# Replacements in a minibinder against an ODAD1 coiled-coil protein

The target was the ODAD1 central coiled coil region domain-containing protein.

Target sequence: MKNELALATRHITESSATAQQESINRMQDQIDTFVKKIAAETKHSDTLGQQITIMKHKVLHQKKHMGGVNAAKENHHMVNKQIRILENRLDKSLVKFNEALAQNKILREEIDNLRRERMIFDNIYRKLEKDHNERKKQMANIIELSNLSYEQRDSAQV

Starting minibinder: DEEEAEERLREARRNLRRVRRDGSSSPDDQLDALEDVLDAADEYAVVTMKSKIRRWRRALREISS

The predicted pose of the binder on its target:
């Protein structure tokens, strides 16, 4: 009975610790994926910034060298078309960042869930440990009473 | 700024690796380190989004002027 409780307590503790480590490993993988997504989107954003800079120089160059009304109309149409393309890419980048932030919120909720599960397990473990220690005290008391009874009968050994 | 936030993210990731390799670290310590990485990554994403998108919107308005 005492040995069976100790084995059961050790098995529960080992199974819970393994499950917690597997959950932590999974979350680290998810966080690493999230970090990689942010790094990739940041790099894409830098590329987009370079494209905007190139367009800015092209527009300034065209403004300096255009003198005809038809050339001005074509430049205005081309600039507006390119502005719409860049605005769409900016909107797509914003959507990707917002999706990443939403994923980060989900991962935070998973951490909070693990903290709550760990608190529940700690409470169960403490109750089992308290019960085990109480049984140890009862055994020690029985042994002490047995020793006192033995000493009373065999005081000639003293 | 972006550089400061990136450095905080790197530091939080290094700390997570250290805590996970430390055999005396509790699961609570590991969860705290994971949350620190999430907080740093969240800040980095917000700073990057705010800074770069604001800069690009300004540049596009200047082109259309």
């Amino acid at each position: 009975m005492k040995n069976e409780l100790a084995l059961a307590t050790r098995h529960i503790t080992e199974s819970s610790a393994t499950a917690q480590q597997e959950s932590i490993n999974r979350m680290q993988d998810q966080i690493d994926t999230f970090v990689k997504k942010i790094a990739a989107e940041t790099k894409h954003s830098d590329t987009l910034g370079q494209q905007i800079t190139i367009m800015k120089h092209k527009v300034l160059h065209q403004k300096k060298h255009m003198g005809g009304v038809n050339a001005a109309k074509e430049n205005h149409h081309m600039v507006n078309k390119q502005i719409r393309i860049l605005e769409n890419r900016l909107d797509k980048s914003l959507v990707k960042f917002n999706e990443a932030l939403a994923q980060n919120k989900i991962l935070r909720e998973e951490i909070d869930n693990l903290r709550r599960e760990r608190m529940i397990f700690d409470n169960i473990y403490r109750k089992l440990e308290k019960d085990h220690n109480e049984r140890k005290k009862q055994m020690a008391n029985i042994i002490e009473l047995s020793n006192l009874s033995y000493e009373q009968r065999d005081s000639a050994q003293v | 700024d972006e550089e400061e936030a990136e450095e905080r993210l790197r530091e939080a990731r290094r700390n997570l690796r250290r805590v996970r390799r430390d055999g005396s670290s509790s699961p609570d310590d590991q969860l705290d380190a994971l949350e620190d990485v999430l907080d740093a990554a969240d800040e980095y994403a917000v700073v990057t989004m705010k800074s770069k998108i604001r800069r690009w919107r300004r540049a596009l308005r200047e082109i259309s002027s």

All structures and outcomes here came from computational prediction, and binding was never measured.

## Round 1: p.Pro27Met/p.Ser65Gly

This pair came out level with the starting design in the prediction. Near the beginning of the binder's second helix, Pro27 had rested against target Arg118; the longer methionine also reached target Gln20, Gln21 and Ile24. At the binder's tail, glycine gave up serine's faint touch on target Lys63. The extra reach brought no net benefit, and neither replacement was kept.

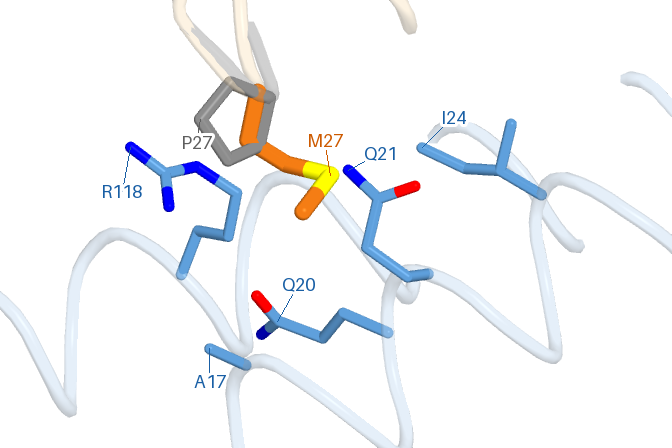
Close-up of p.Pro27Met near target Gln20, Gln21, Ile24 and Arg118, with the old side chain gray, the new one orange and target residues blue. Throughout, dashed lines are the polar contacts of just the one model drawn; a bond that most other predictions lack is treated as absent in the text.

## Round 2: p.Asp32Gln/p.Glu62Trp

The prediction again showed little change, so the parent sequence stayed. Binder Asp32 had formed a salt bridge with target Arg115, which neutral glutamine turned into a hydrogen bond. Binder Glu62 had no steady partner, and tryptophan there only grazed target Lys56, leaving its large ring little to pack against.

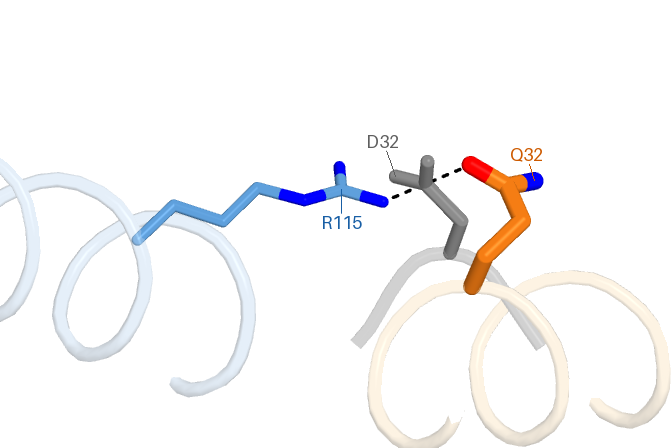
Close-up of p.Asp32Gln with target Arg115.

## Round 3: p.Asp32Gln

Alone, this replacement also finished even with the parent sequence and was set aside. The binder's glutamine again hydrogen-bonded to target Arg115, suggesting that a polar partner was enough here without a negative charge.

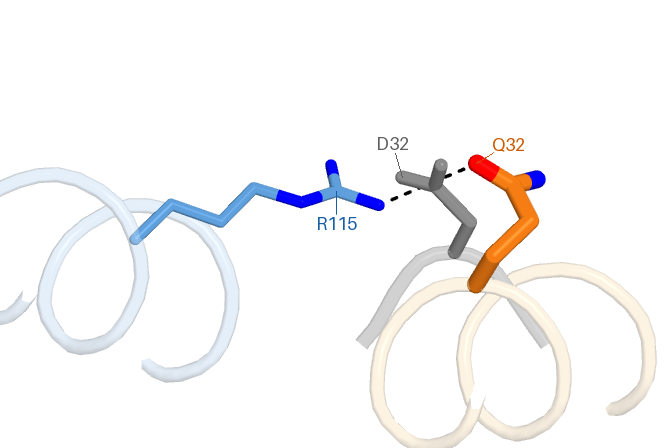
Close-up of the single replacement p.Asp32Gln beside target Arg115.

## Round 4: p.Leu9Ala/p.Leu38Val

The pair came out behind in the prediction and was dropped. In the binder's first helix, Leu9 had covered target Val35. In the second, Leu38 had nestled among target Ile31, Asn104, Leu107, Arg108 and Ile111. With both side chains shortened, the model could not place the binder reliably. Lost hydrophobic packing is a plausible cause, though neither replacement was tested alone.

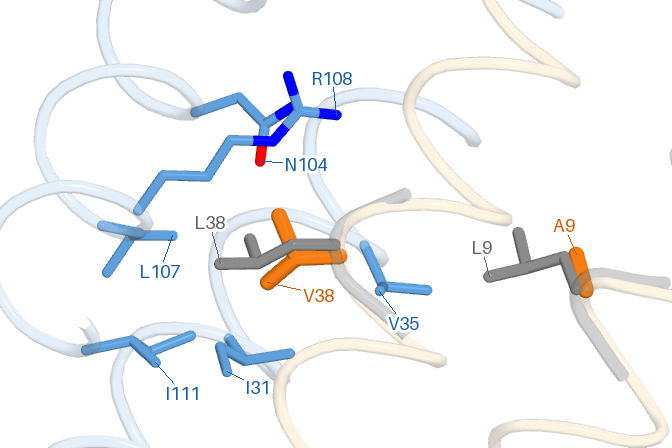
Close-up of p.Leu9Ala/p.Leu38Val with target Ile31, Val35, Asn104, Leu107, Arg108 and Ile111.

## Round 5: p.Trp56Asp

This design came out far ahead in the prediction and became the parent sequence. Binder Trp56, late in the second helix, had lain against target Ser45, Gly49, Ile52 and Leu90. Aspartate retained only Ile52 and Leu90, while binder Leu60 gained contact with target Glu87. A charged group is an unlikely match for hydrophobic neighbors, so the benefit may have come from removing a bulky ring and letting the helix settle.

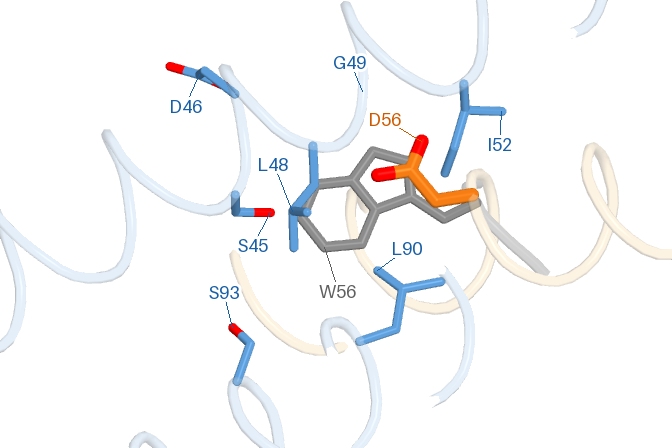
Close-up of p.Trp56Asp with target Ser45, Gly49, Ile52 and Leu90.

## Round 6: p.Leu60Trp/p.Ser65Trp

These replacements fell far behind in the prediction and were discarded. Binder Leu60 had fitted among target Ile52, Ile83, Leu86 and Glu87, whereas Ser65 merely brushed target Lys63. With both tryptophans, no dependable arrangement of the complex emerged. Crowding at the enclosed position 60 seemed likelier than trouble at the tail, but the pair could not establish that.

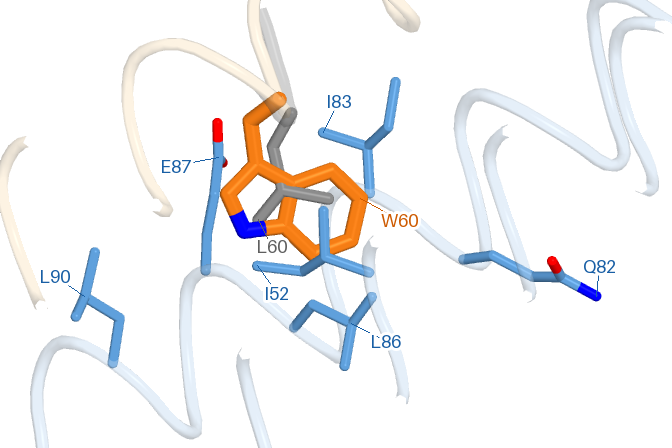
Close-up of p.Leu60Trp among target Ile52, Ile83, Leu86, Glu87 and Leu90.

## Round 7: p.Asp28Glu/p.Met49Gly

The predicted result was roughly a tie, leaving the parent sequence in place. Binder Glu28 preserved aspartate's salt bridge with target Arg118. Binder Met49 had packed against target Leu94 and Phe97, and glycine scarcely reached Phe97. However, neighboring binder Lys50 now met target Leu94 and hydrogen-bonded to target Asn98, perhaps compensating.

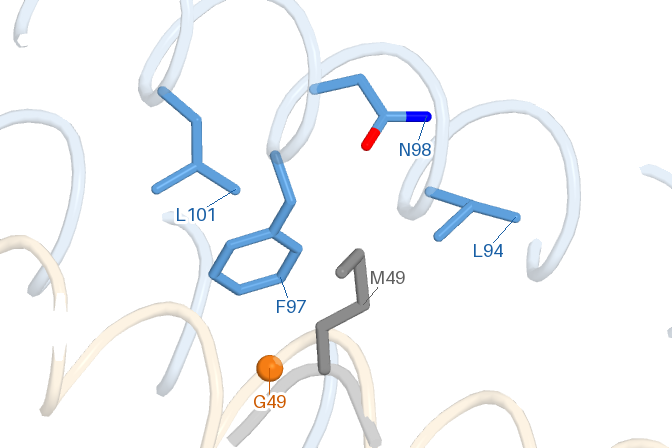
Close-up of p.Met49Gly with target Leu94, Phe97, Asn98 and Leu101.

## Round 8: p.Ile53Val/p.Leu60Trp

The prediction put this pair far behind, and it was not kept. Binder Ile53 had contacted target Ser93, Leu94 and Phe97; valine shortened it while tryptophan enlarged position 60. The binder's placement was again uncertain. Sharing Trp60 with round 6 strengthened the suspicion that the ring did not fit, without clearing valine.

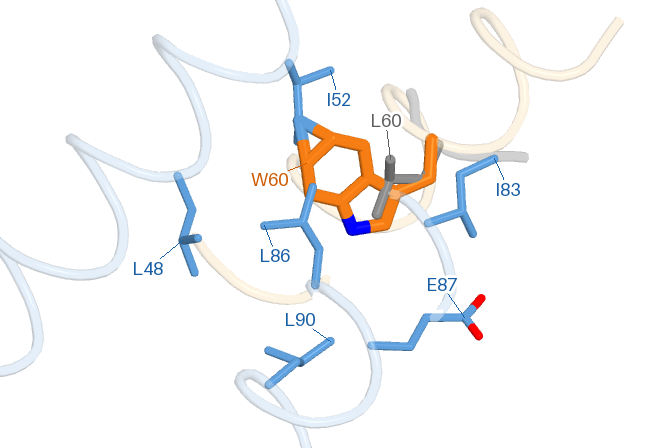
Close-up of p.Leu60Trp with target Leu48, Ile52, Ile83, Leu86, Glu87 and Leu90.

## Round 9: p.Thr48Ile/p.Asp56Gln

Neither ahead nor behind in the prediction, this pair left the parent sequence unchanged. Binder Ile48 kept threonine's contacts with target Thr42 and Phe97. Binder Gln56 retained target Ile52 and Leu90, reached Gly49 and hydrogen-bonded to the backbone of Ser45. Position 56 therefore seemed not to require a charge, consistent with tryptophan's bulk having been the problem.

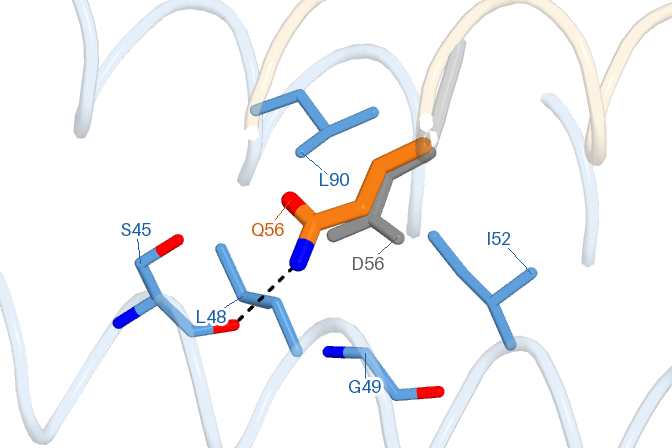
Close-up of p.Asp56Gln with target Ser45, Gly49, Ile52 and Leu90.

## Round 10: p.Met49Ile/p.Ile63Phe

This combination came out far behind in the prediction and was abandoned. Binder Ile49 kept target Phe97 but exchanged Leu94 for Ile38, Glu41 and Thr42. Near the binder's end, Phe63 kept target Lys56 and Val59 but lost Ile83. Binder Leu9, Asp42 and Val46 also lost packing, suggesting a shift along the interface that either the branched isoleucine or the aromatic ring could have caused.

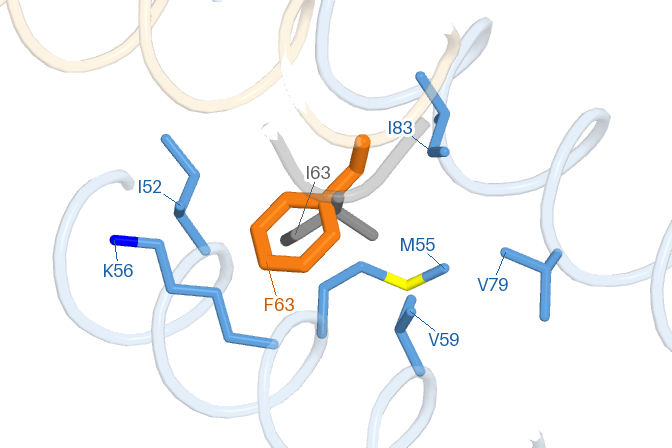
Close-up of p.Ile63Phe with target Met55, Lys56, Val59 and Ile83.

## Round 11: p.Thr48Ile/p.Lys52Arg

Together these came out ahead in the prediction, and both entered the parent sequence. Binder Ile48 offered target Thr42 and Phe97 a more hydrophobic surface than threonine had. Binder Arg52 kept lysine's salt bridge with target Asp46 and added a hydrogen bond to the backbone of target Thr42. Arginine's broad guanidinium group can serve several acceptors, which may have helped, but its effect was not isolated.

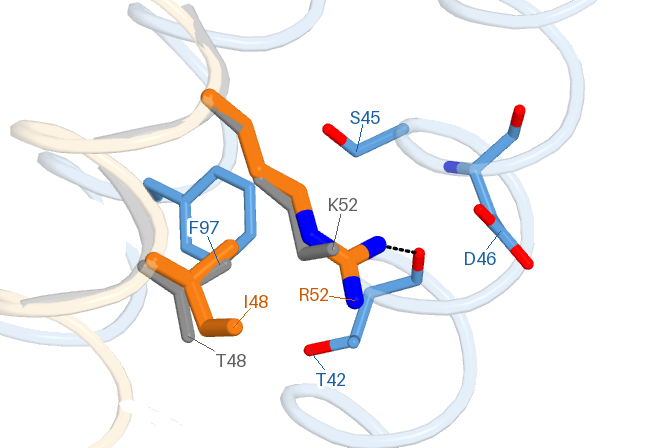
Close-up of p.Thr48Ile/p.Lys52Arg with target Thr42, Ser45, Asp46 and Phe97.

## Round 12: p.Arg52Gly/p.Leu60Val

The design landed far behind the parent sequence in the prediction and went no further. Glycine removed binder Arg52's links to target Thr42 and Asp46. Valine lost binder Leu60's packing around target Ile52, Ile83 and Leu86. Neither new residue held a steady contact, so the loss could have come from either site or both.

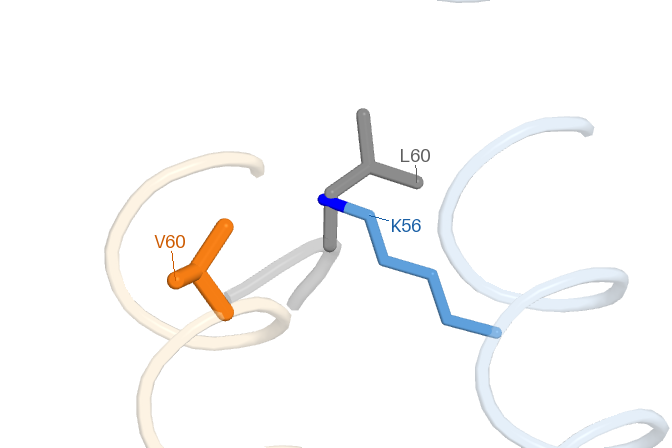
Close-up of p.Leu60Val near target Lys56, with the old binder laid onto the new pose.

## Round 13: p.Leu16Gln/p.Asp42Leu

In the prediction this pair moved ahead, becoming the new parent sequence. In the binder's first helix, Gln16 kept leucine's packing against target Gln28 and added a hydrogen bond to it. In the second, Leu42 took over aspartate's contacts with target Leu101 and Asn104. Either match might explain the gain: amide beside amide, or a hydrocarbon replacing a charge beside leucine.

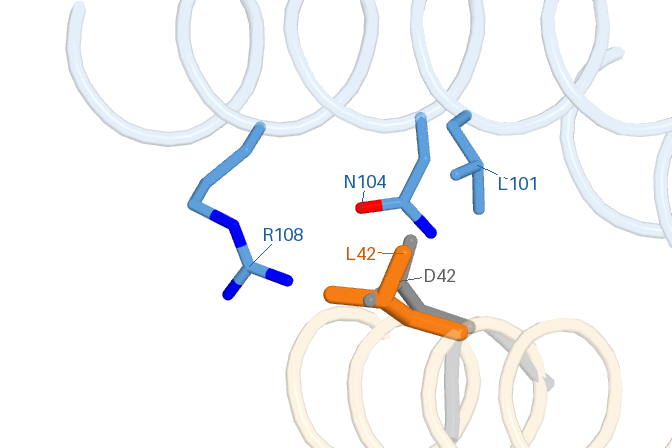
Close-up of p.Asp42Leu with target Leu101, Asn104 and Arg108.

## Round 14: p.Arg20His/p.Leu38Tyr

The pair trailed the parent sequence in the prediction and was not retained. Binder His20 kept arginine's hydrogen bond to target Gln28 but lost the one to Asn25. Binder Tyr38 preserved leucine's packing, reached target Ile111 and added hydrogen bonding with Asn104. Meanwhile, binder Leu31 lost target Ile111 and binder Leu42 lost target Leu101. The larger ring may have displaced its neighbors, though histidine's shorter reach could also have mattered.

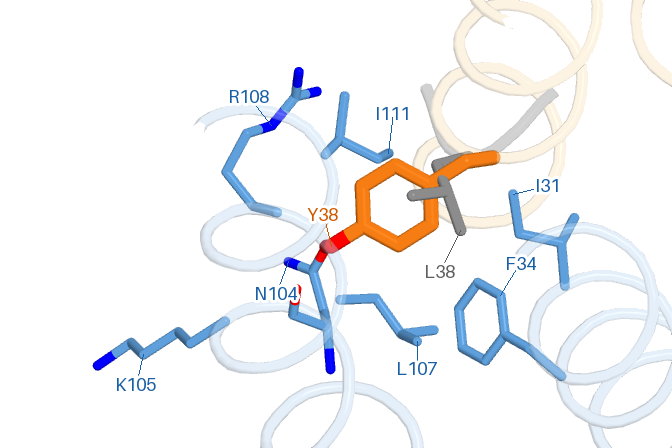
Close-up of p.Leu38Tyr with target Ile31, Phe34, Asn104, Leu107, Arg108 and Ile111.

## Round 15: p.Leu60Arg

This single replacement came out far behind in the prediction, and leucine stayed. Binder Arg60 formed a salt bridge with target Glu87 and touched Ile83 and Leu86, but gave up Ile52 and Leu90. Far away, binder Gln16 lost target Gln28. The new charge pair apparently could not make up for leucine's fit in a largely hydrophobic site.

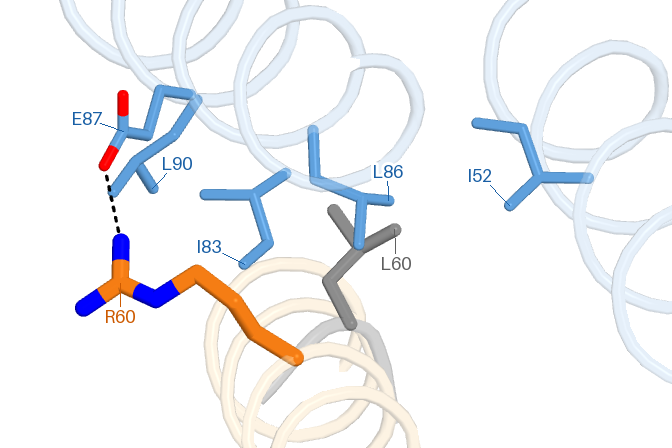
Close-up of p.Leu60Arg with target Ile52, Ile83, Leu86, Glu87 and Leu90.

## Round 16: p.Gln30Glu/p.Val37His

The prediction placed these replacements behind, so the parent sequence stood. Binder Glu30 still lay against target Ile24 but lost glutamine's hydrogen bond to Gln21. Binder His37 kept valine's contact with target Ile31 and reached target Val35, which binder Arg13 no longer touched. The missing bond or a polar ring among hydrophobic residues could each have been responsible.

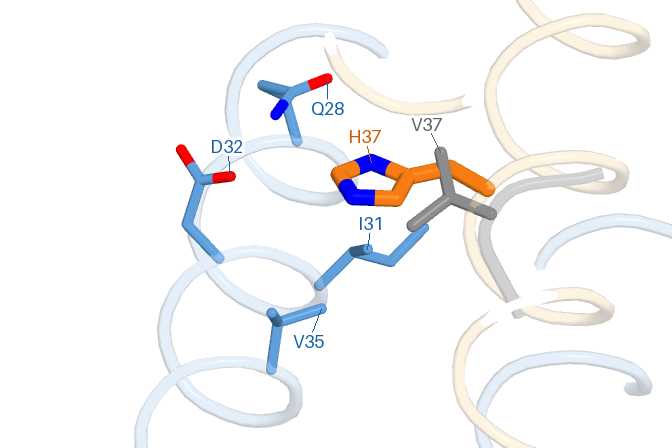
Close-up of p.Val37His with target Gln28, Ile31, Asp32 and Val35.

## The final design

The best design came from round 13 and carried p.Leu16Gln/p.Asp42Leu/p.Thr48Ile/p.Lys52Arg/p.Trp56Asp. It came out far ahead of the starting design in the prediction, with a confidently modelled interface.

Final sequence: DEEEAEERLREARRNQRRVRRDGSSSPDDQLDALEDVLDAALEYAVVIMKSRIRRDRRALREISS

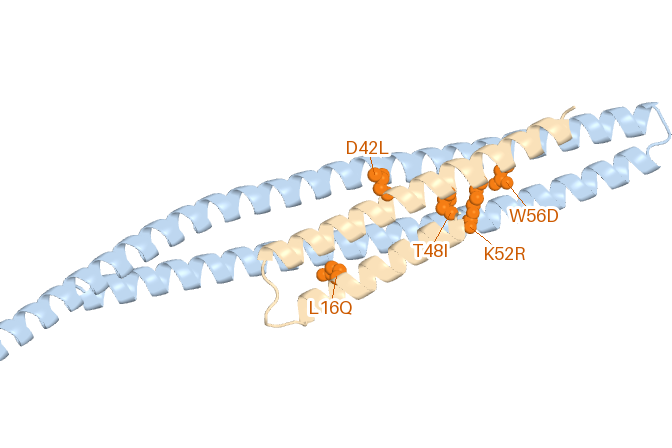
The whole final complex, with the target pale blue, the binder pale orange and side chains that differ from the start as orange spheres.

## What the predictions favor for this target

The predictions favored a long binder helix lined with moderately sized aliphatic side chains. The clearest preference was for Leu60 against target Ile52, Leu86 and Leu90. Binder Leu38 near target Ile31 and Leu107, Leu42 against target Leu101, and Ile48 against target Phe97 continued that surface, although they were only varied alongside other replacements.

Binder position 56 did better with a modest polar side chain than with tryptophan. The best design also set hydrogen-bonding residues against polar target groups: binder Gln16 and Arg20 at Gln28, Gln30 at Gln21, and Arg52 at the backbone of Thr42. Opposite target Arg115, aspartate and glutamine served about equally.

The predictions argued most directly against tryptophan at binder position 56 and arginine at 60. More tentatively, they disfavored any other resizing of Leu60 or Leu38, and rings at 37 or 63. Added contacts alone were a poor guide, since several designs that gained them lost packing elsewhere and finished level or behind.